# Reading the interface between a nanobody and MepS

The target is the murein DD-endopeptidase MepS/murein LD-carboxypeptidase from Pseudoalteromonas, a type of enzyme that cuts bacterial cell wall peptides. The site combines a helical face with neighboring strands and loops.

Target sequence: MLLRQNTPPLLCLTLCLGLVACAKSPSNATAPVPNNQVNESSNNSVANALYQQLDAWQGVPYKLGGTSKKGIDCSAFVQTTYIDRFGFLLPRTTLKQAEFGNKVNKPDLQAGDLVFFKTGFRTYHVGIYIEDNQFLHASTSQGVIVSSLKNSYWRSAFWQAKRINF

Starting nanobody: EVQLVESGGGLVQAGGSLRLSCAASGRTSDIYSTGWFRQAPGKERTFVARIKSSNGKTYYADSVKGRFTISRDNAKNTVYLQMNSLKPEDTAIYYCAALALGPGLQYRLYWGQGTQVTVSS

Folding the sequences together gives this model.
Amino acid sequence: MLLRQNTPPLLCLTLCLGLVACAKSPSNATAPVPNNQVNESSNNSVANALYQQLDAWQGVPYKLGGTSKKGIDCSAFVQTTYIDRFGFLLPRTTLKQAEFGNKVNKPDLQAGDLVFFKTGFRTYHVGIYIEDNQFLHASTSQGVIVSSLKNSYWRSAFWQAKRINF
Amino acid sequence: EVQLVESGGGLVQAGGSLRLSCAASGRTSDIYSTGWFRQAPGKERTFVARIKSSNGKTYYADSVKGRFTISRDNAKNTVYLQMNSLKPEDTAIYYCAALALGPGLQYRLYWGQGTQVTVSS
């Protein structure tokens, strides 16, 4: 157990007078996340950044080959998001993105993981996992939105996932 | 679909406190999470805090952690942001945001109109 992480500041046993009340500190349900906080803190920060990207891009229409707010395709949106939020350059195309990074099994998905789909004959799609089976992507039908891996269409189209070290 | 109305902004001196409220109406059962973003003059709107509808779990930007607390009153469909130990750099328009199901059963952010918070030094 790492002693540096969570309790050094409050050595206040001075409250031994009538002090039983101090033992009723509020239980913040997840706060002091006990200890491997690095992974959870990093996932929290990545998810927060992806929600900022959703704010900036929401509703931007899909355009094959597009790279701008006037229209963007799925892999360009993933590439732009990684540059904007993480300072990391991904390949431009879905297939090259699918070959990049390390394989991740579906139960192990974390914020920032790339999720890939087969959406037709030789037709591929990519998004960025956020949390709770939700992923951020440029949808062909609705532009930049959040969709669910539990949705029957995306569940059945799911191909693989990749983790990028950034 | 979902409508959000913020209140509680104002002018406060550094070190002071404010509580923002965000009342949700419309299809509130479609809300996955509710939170706050803020936009300082000349800057991109940035994440502040959010709370999940399903389990009440809270998330904060590093810059506000320990000073701000987000909470929810389910009976009132209202989310609160308690802002303590305010600093001049907290000066911004604060927007309530909800991630909720929209058309096509896809998730979108829905926005209030914003409330100004000004922290004087």
């Amino acid at each position: 157990m790492l002693l540096r992480q969570n309790t050094p500041p409050l050595l206040c046993l001075t409250l031994c007078l009538g002090l039983v009340a101090c033992a009723k500190s509020p239980s913040n349900a997840t706060a002091p996340v006990p200890n491997n906080q690095v992974n959870e803190s990093s996932n929290n920060s990545v998810a927060n950044a992806l929600y900022q990207q959703l704010d900036a891009w929401q509703g931007v229409p899909y355009k094959l080959g597009g790279t701008s707010k006037k229209g963007i395709d799925c892999s360009a949106f993933v590439q732009t998001t990684y540059i904007d939020r993480f300072g990391f350059l991904l390949p431009r195309t879905t297939l090259k993105q699918a070959e990049f990074g390390n394989k991740v099994n579906k139960p192990d998905l974390q914020a920032g993981d790339l999720v890939f789909f087969k959406t037709g004959f030789r037709t591929y799609h990519v998004g960025i996992y956020i949390e709770d089976n939700q992923f951020l992507h440029a949808s062909t039908s609705q532009g930049v939105i959040v969709s669910s891996l539990k949705n029957s269409y995306w569940r059945s189209a799911f191909w693989q996932a990749k983790r990028i070290n950034f | 679909e979902v409508q959000l109305v913020e209140s509680g902004g104002g002018l406060v001196q550094a070190g002071g406190s404010l509580r923002l409220s965000c009342a949700a109406s419309g299809r509130t059962s479609d809300i996955y999470s509710t939170g706050w973003f803020r936009q300082a003059p000349g800057k991109e709107r940035t994440f502040v805090a959010r709370i999940k509808s399903s389990n009440g779990k809270t998330y904060y930007a590093d810059s506000v952690k320990g000073r701000f607390t987000i909470s929810r009153d389910n009976a009132k469909n209202t989310v609160y942001l308690q802002m303590n130990s305010l600093k001049p750099e907290d000066t911004a328009i604060y927007y309530c945001a909800a991630l909720a199901l929209g058309p096509g059963l896809q998730y979108r952010l829905y926005w209030g109109q914003g409330t100004q918070v000004t922290v004087s030094s």

Residues are numbered sequentially along each chain, without an antibody numbering scheme. All structures and binding changes here are computed, and none has been measured. Every substitution is in the nanobody, and each variant is compared with the baseline, the best design so far.

## The CDRs and the helical face

Tyr32→Trp, Leu99→Ile and Leu109→Gly together are predicted to bind far worse. In the baseline, Tyr32 hydrogen-bonds to target Asp132, Leu99 rests against target Tyr51, and Leu109 covers target Leu54 and Asp55. The variant has no reliable pose, so its contacts cannot be read. Glycine removes a hydrophobic side chain and loosens the backbone, but any of the substitutions could be responsible.

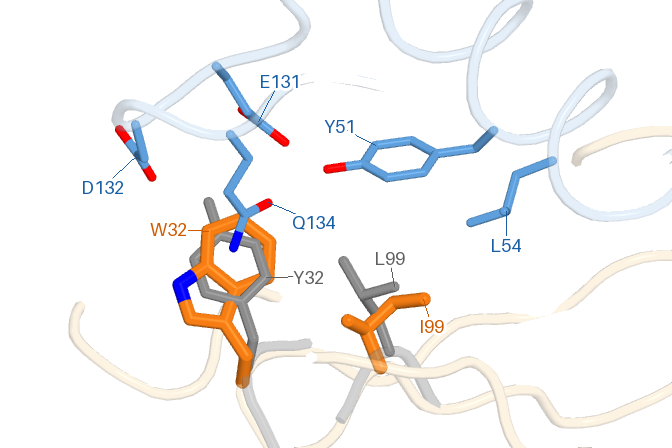
Tyr32→Trp and Leu99→Ile, overlaid on the earlier pose near target Tyr51 and Asp132, with old side chains gray, new ones orange and target residues blue. Dashes in these pictures mark polar contacts in a single prediction; the text goes by what most predictions agree on, which may be fewer bonds.

Pairing Ser33→Phe with Lys57→Val is expected to enhance affinity. Ser33 has no lasting contact, whereas Phe33 lies against target Tyr51, a natural partner for an aromatic ring. Val57 gives up the lysine's salt bridge to target Glu40 and gains no contact. The added packing may help, though neither substitution is tested alone. Both enter the baseline.

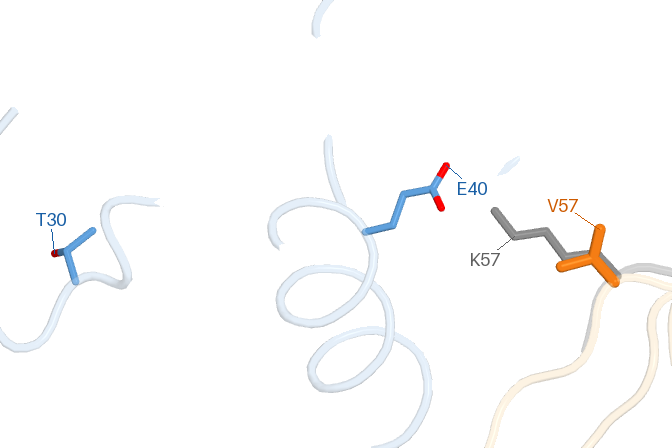
Lys57→Val beside target Thr30 and Glu40.

A variant with Ala100→Leu, Leu101→Glu and Tyr107→Phe outperforms that baseline in silico. Positions 100 and 101 make no steady contact before or after. Phe107 keeps the tyrosine's packing and backbone hydrogen bond with target Val146 and also reaches target Gln134. Elsewhere, binder Tyr32 gains a hydrogen bond to target Glu131, while binder Gln106 loses one to target Ser147. These shifts single out no cause, and all three substitutions are carried forward.

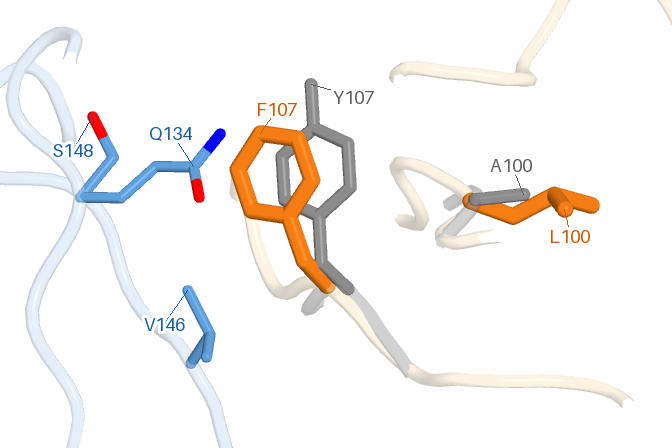
Tyr107→Phe and Ala100→Leu near target Gln134, Val146 and Ser148, with the old binder overlaid on the new pose.

## CDR2 and the acidic residues

Lys52→His, Tyr59→His and Leu109→Lys are predicted to be strongly deleterious as a set. His52 loses the salt bridge to target Asp132 and only grazes target Glu131, while His59 adds a hydrogen bond to target Asn44. Lys109 forms a salt bridge with target Asp55 but leaves target Leu54, and binder Arg45 loses its own bridge to Asp55. The new charge pair may simply replace an old one at the cost of hydrophobic packing.

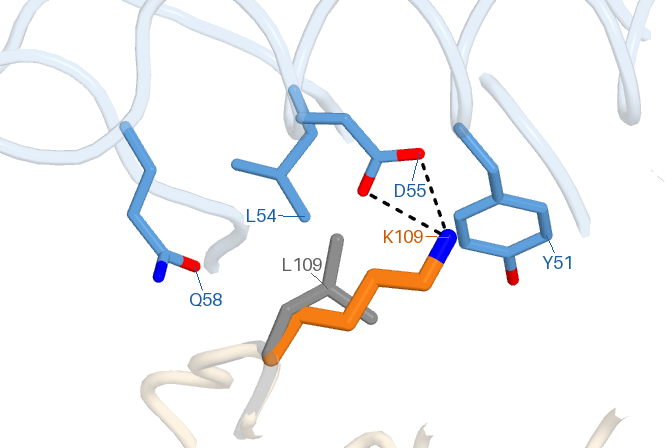
Leu109→Lys among target Tyr51, Leu54, Asp55 and Gln58.

With Arg50→Leu and Tyr59→Ser, predicted affinity is about unchanged. Leu50 still touches target Tyr51 but cannot make the arginine's polar bonds to target Asn48 and Glu131. Ser59 leaves target Asn44 to hydrogen-bond with Asn48, and binder Lys52 picks up Glu131, which may compensate. The baseline stays.

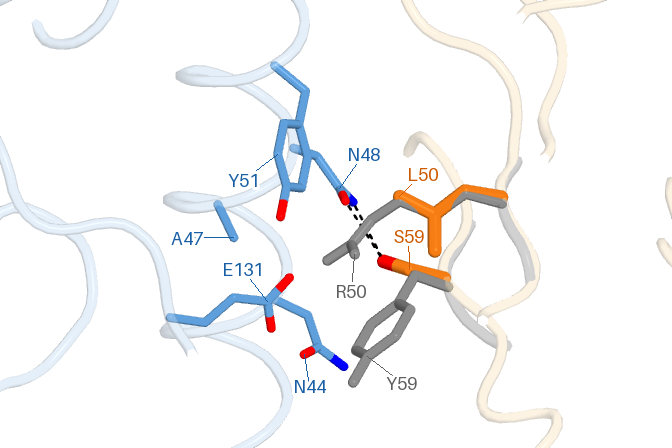
Arg50→Leu and Tyr59→Ser near target Asn44, Asn48, Tyr51 and Glu131.

## CDR3 along the target strand

Leu105→Ile plus Phe107→Leu is expected to reduce affinity sharply. Leu107 keeps the same partners as the phenylalanine, though with a smaller, nonaromatic surface. Ile105 loses the backbone hydrogen bond to target Ser148 and the packing against target Lys150. Isoleucine branches close to the backbone, which may hinder that pairing, but the missing ring could matter too.

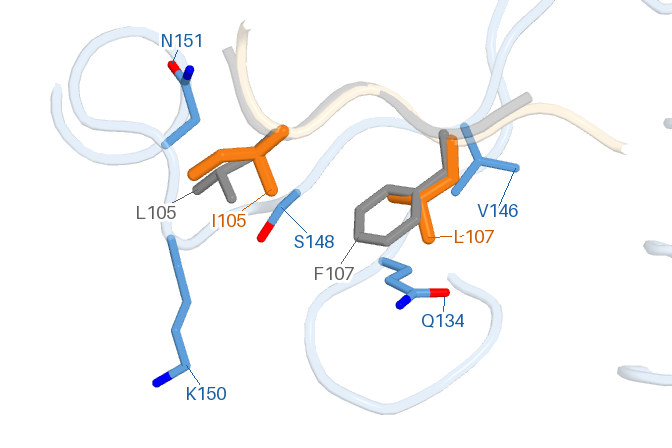
Phe107→Leu and Leu105→Ile along target Val146, Ser148 and Lys150.

The combination of Val57→Lys, Thr58→Lys and Leu105→Asp is predicted to be neutral and is not adopted. Lys57 restores the salt bridge to target Glu40, while position 58 remains out of contact. Asp105 packs less widely than leucine, but hydrogen-bonds to target Asn151 and preserves the backbone bond to target Ser148. That bond may matter more than a hydrophobic side chain here.

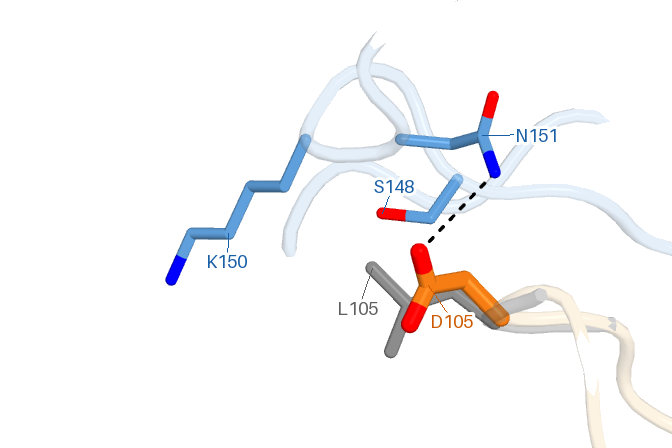
Leu105→Asp beside target Ser148, Lys150 and Asn151.

Leu105→Met, Phe107→Tyr and Tyr110→Asn leave the design level with the baseline in silico. Met105 loses touch with target Asn151 but retains the Ser148 backbone bond. Tyr107 reproduces the phenylalanine's contacts, suggesting that either ring fits, and position 110 engages the target in neither form. Nothing is carried forward.

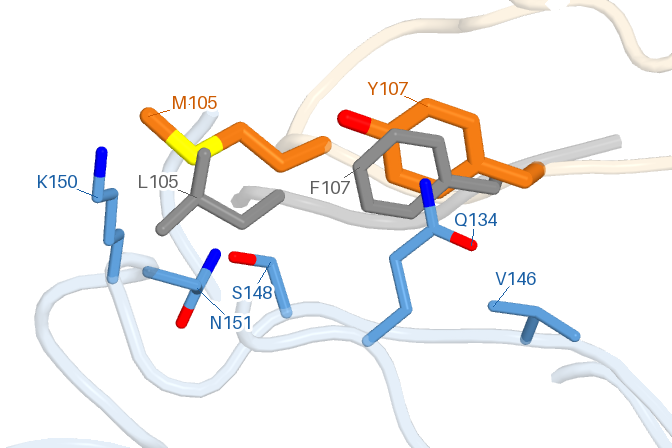
Leu105→Met and Phe107→Tyr near target Gln134, Val146, Ser148 and Lys150.

## CDR1 and the surrounding contacts

Little change in affinity is predicted for Tyr32→Lys, Tyr59→Trp and Tyr110→Arg. Lys32 loses the tyrosine's hydrogen bonds to target Glu131 and Asp132 and, despite its positive charge, forms no lasting salt bridge. Trp59 adds a hydrogen bond to the existing packing on target Asn44, perhaps offsetting the loss. Arg110 finds no partner, and the baseline stands.

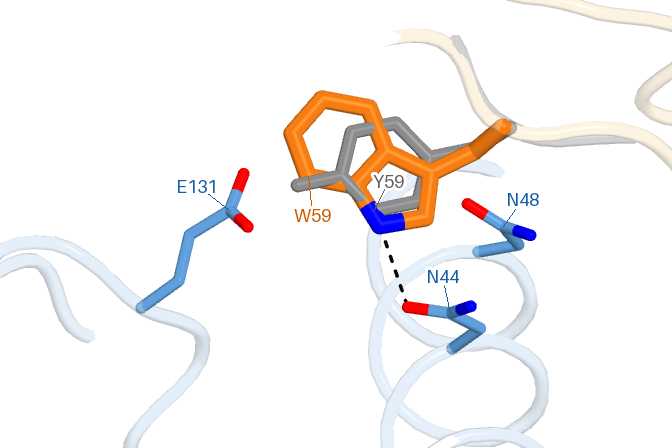
Tyr59→Trp near target Asn44, Asn48 and Glu131.

Phe33→Arg, Leu109→Ile and Tyr110→Trp together underperform in silico and are dropped. Arg33 trades packing on target Tyr51 for hydrogen bonds and for salt bridges to target Glu131 and Asp132. Ile109 keeps target Leu54 but shifts its packing from Asp55 to Gln58, and Trp110 makes no steady contact. The altered fit at 109 may be costly, or the new charge pairs may not repay the water they displace.

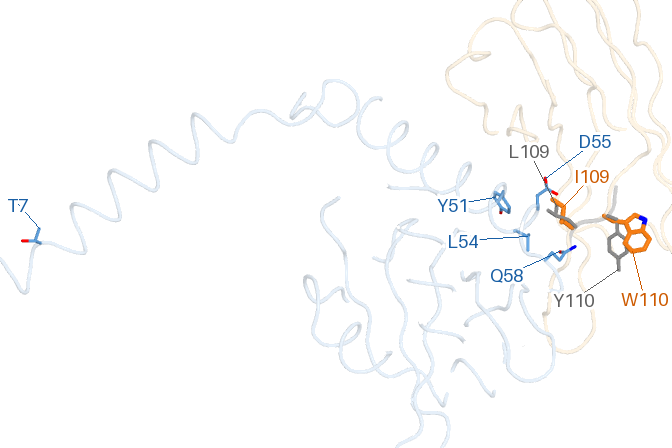
Leu109→Ile and Tyr110→Trp, shown with target Thr7, Leu54, Asp55 and Gln58.

Reverting three positions through Phe33→Ser, Glu101→Leu and Phe107→Tyr is predicted to be neutral, so the baseline is kept. Ser33 gives up target Tyr51, position 101 stays out of contact, and Tyr107 holds target Gln134 and Val146. This cautions against crediting the earlier gains to Phe33 or Phe107 alone. Val57 and Leu100 remain in this variant, but contacts do not explain any benefit from them.

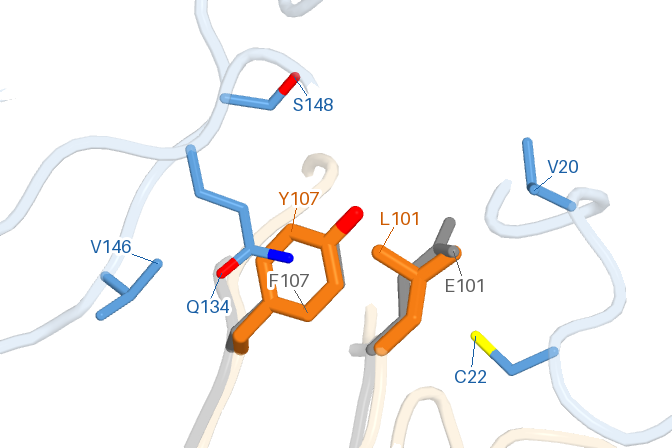
Phe107→Tyr and Glu101→Leu, shown with target Val20, Cys22, Gln134 and Val146, with the old binder overlaid on the new pose.

## Across CDR2 and CDR3

Tyr59→Trp with Gly104→Thr is expected to bind about as well as the baseline and is not retained. Trp59 again adds a hydrogen bond to target Asn44, while binder Arg108 loses one to target Gln142. Thr104 keeps the glycine's backbone bond to target Asn151, suggesting room for a small side chain.

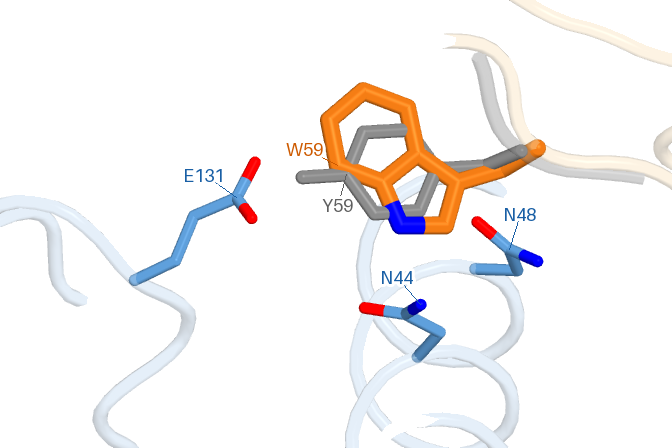
Tyr59→Trp facing target Asn44, with Asn48 and Glu131 nearby.

A large drop in affinity is predicted for Leu99→Ile, Gly104→Tyr and Phe107→Ile. The original residues contact target Tyr51, Asn151 and Val146, respectively, but the variant cannot be placed with confidence. Ile99 appears in both variants without a reliable pose, which makes it suspect. Added bulk at 104 or loss of the ring at 107 could also be responsible.

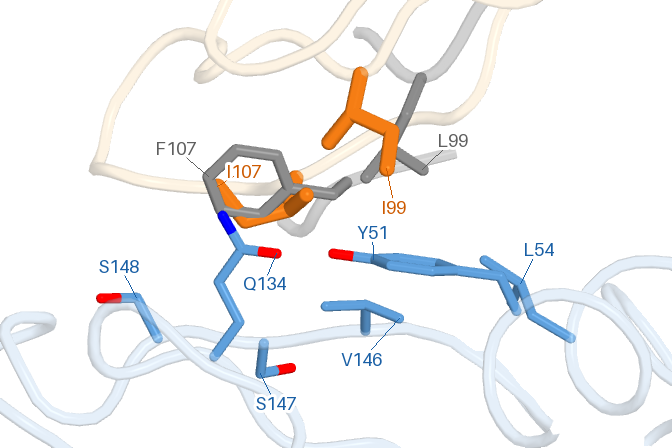
Phe107→Ile and Leu99→Ile near target Tyr51, Leu54 and Val146.

Arg50→Ser, Tyr59→Arg and Leu109→Tyr are predicted to bind much worse in combination. Ser50 loses target Asn48, Tyr51 and Glu131, although Arg59 takes over contact with Asn48 and Glu131. Tyr109 keeps the leucine's partners and adds a hydrogen bond to the target Tyr51 backbone, while binder Phe37 loses target Asp55. Lost packing at 50 or crowding at 109 could explain the result.

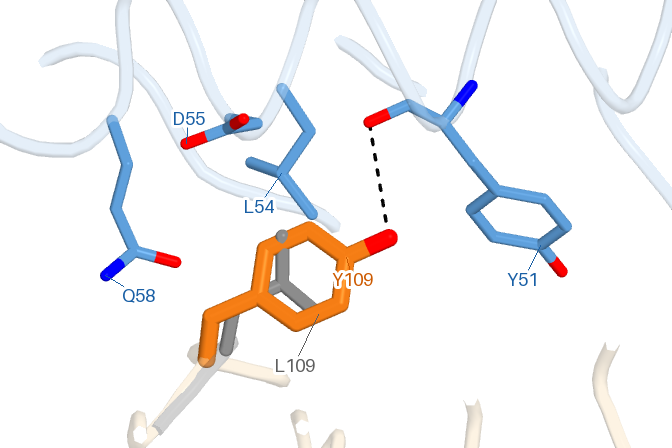
Leu109→Tyr against target Tyr51, Leu54, Asp55 and Gln58.

Tyr32→Ile, Tyr59→Trp and Phe107→Tyr match the baseline in silico without replacing it. Ile32 drops the hydrogen bonds to target Glu131 and Asp132 and only brushes target Gln134. Trp59 hydrogen-bonds to target Asn44, and Tyr107 extends its packing to target Ser147. Tyr32 again looks replaceable, at least alongside Trp59.

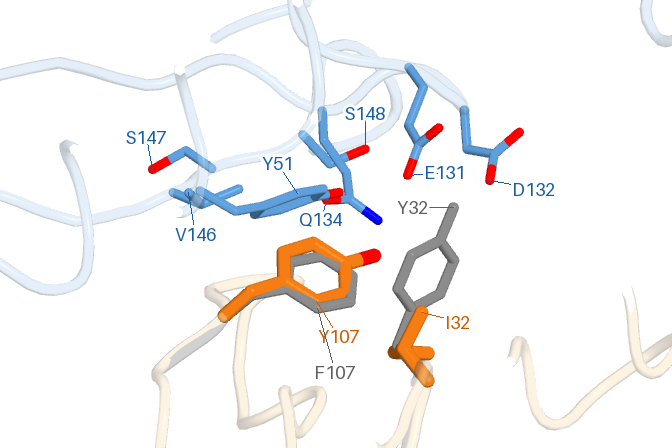
Phe107→Tyr and Tyr32→Ile near target Glu131, Asp132, Gln134, Val146 and Ser147.

## The whole interface

The best design carries Ser33→Phe, Lys57→Val, Ala100→Leu, Leu101→Glu and Tyr107→Phe. It is predicted to bind far better than the starting nanobody, with a confidently modelled interface.

Final nanobody: EVQLVESGGGLVQAGGSLRLSCAASGRTSDIYFTGWFRQAPGKERTFVARIKSSNGVTYYADSVKGRFTISRDNAKNTVYLQMNSLKPEDTAIYYCAALLEGPGLQFRLYWGQGTQVTVSS

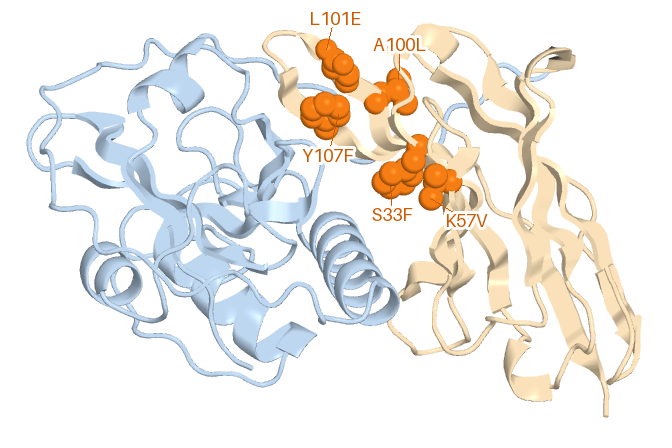
The final complex, with the target pale blue, the binder pale orange and side chains that differ from the start as orange spheres.

On the helical face, the predictions favor hydrophobic packing around target Tyr51 and Leu54. Keep binder Leu99 and Leu109: every variant replacing either fares worse, although always alongside other substitutions. The unchanged framework also contributes contacts, with binder Phe37 against target Tyr51 and binder Arg45 and Trp111 bonding to target Asp55.

Along the strand, the predictions favor CDR3 backbone pairing with target Val146 and Ser148. That goes with Phe or Tyr at binder position 107, and with Leu, Met or Asp at 105. In CDR2, binder Lys52 and Arg50 complement target Asp132 and Glu131, though leucine serves at 50 when paired with Ser59. Binder positions 32, 59 and 110 appear more permissive.

The predictions argue against isoleucine at binder positions 99 and 105, aliphatic replacements at 107, and trading hydrophobic packing on the helix for extra salt bridges.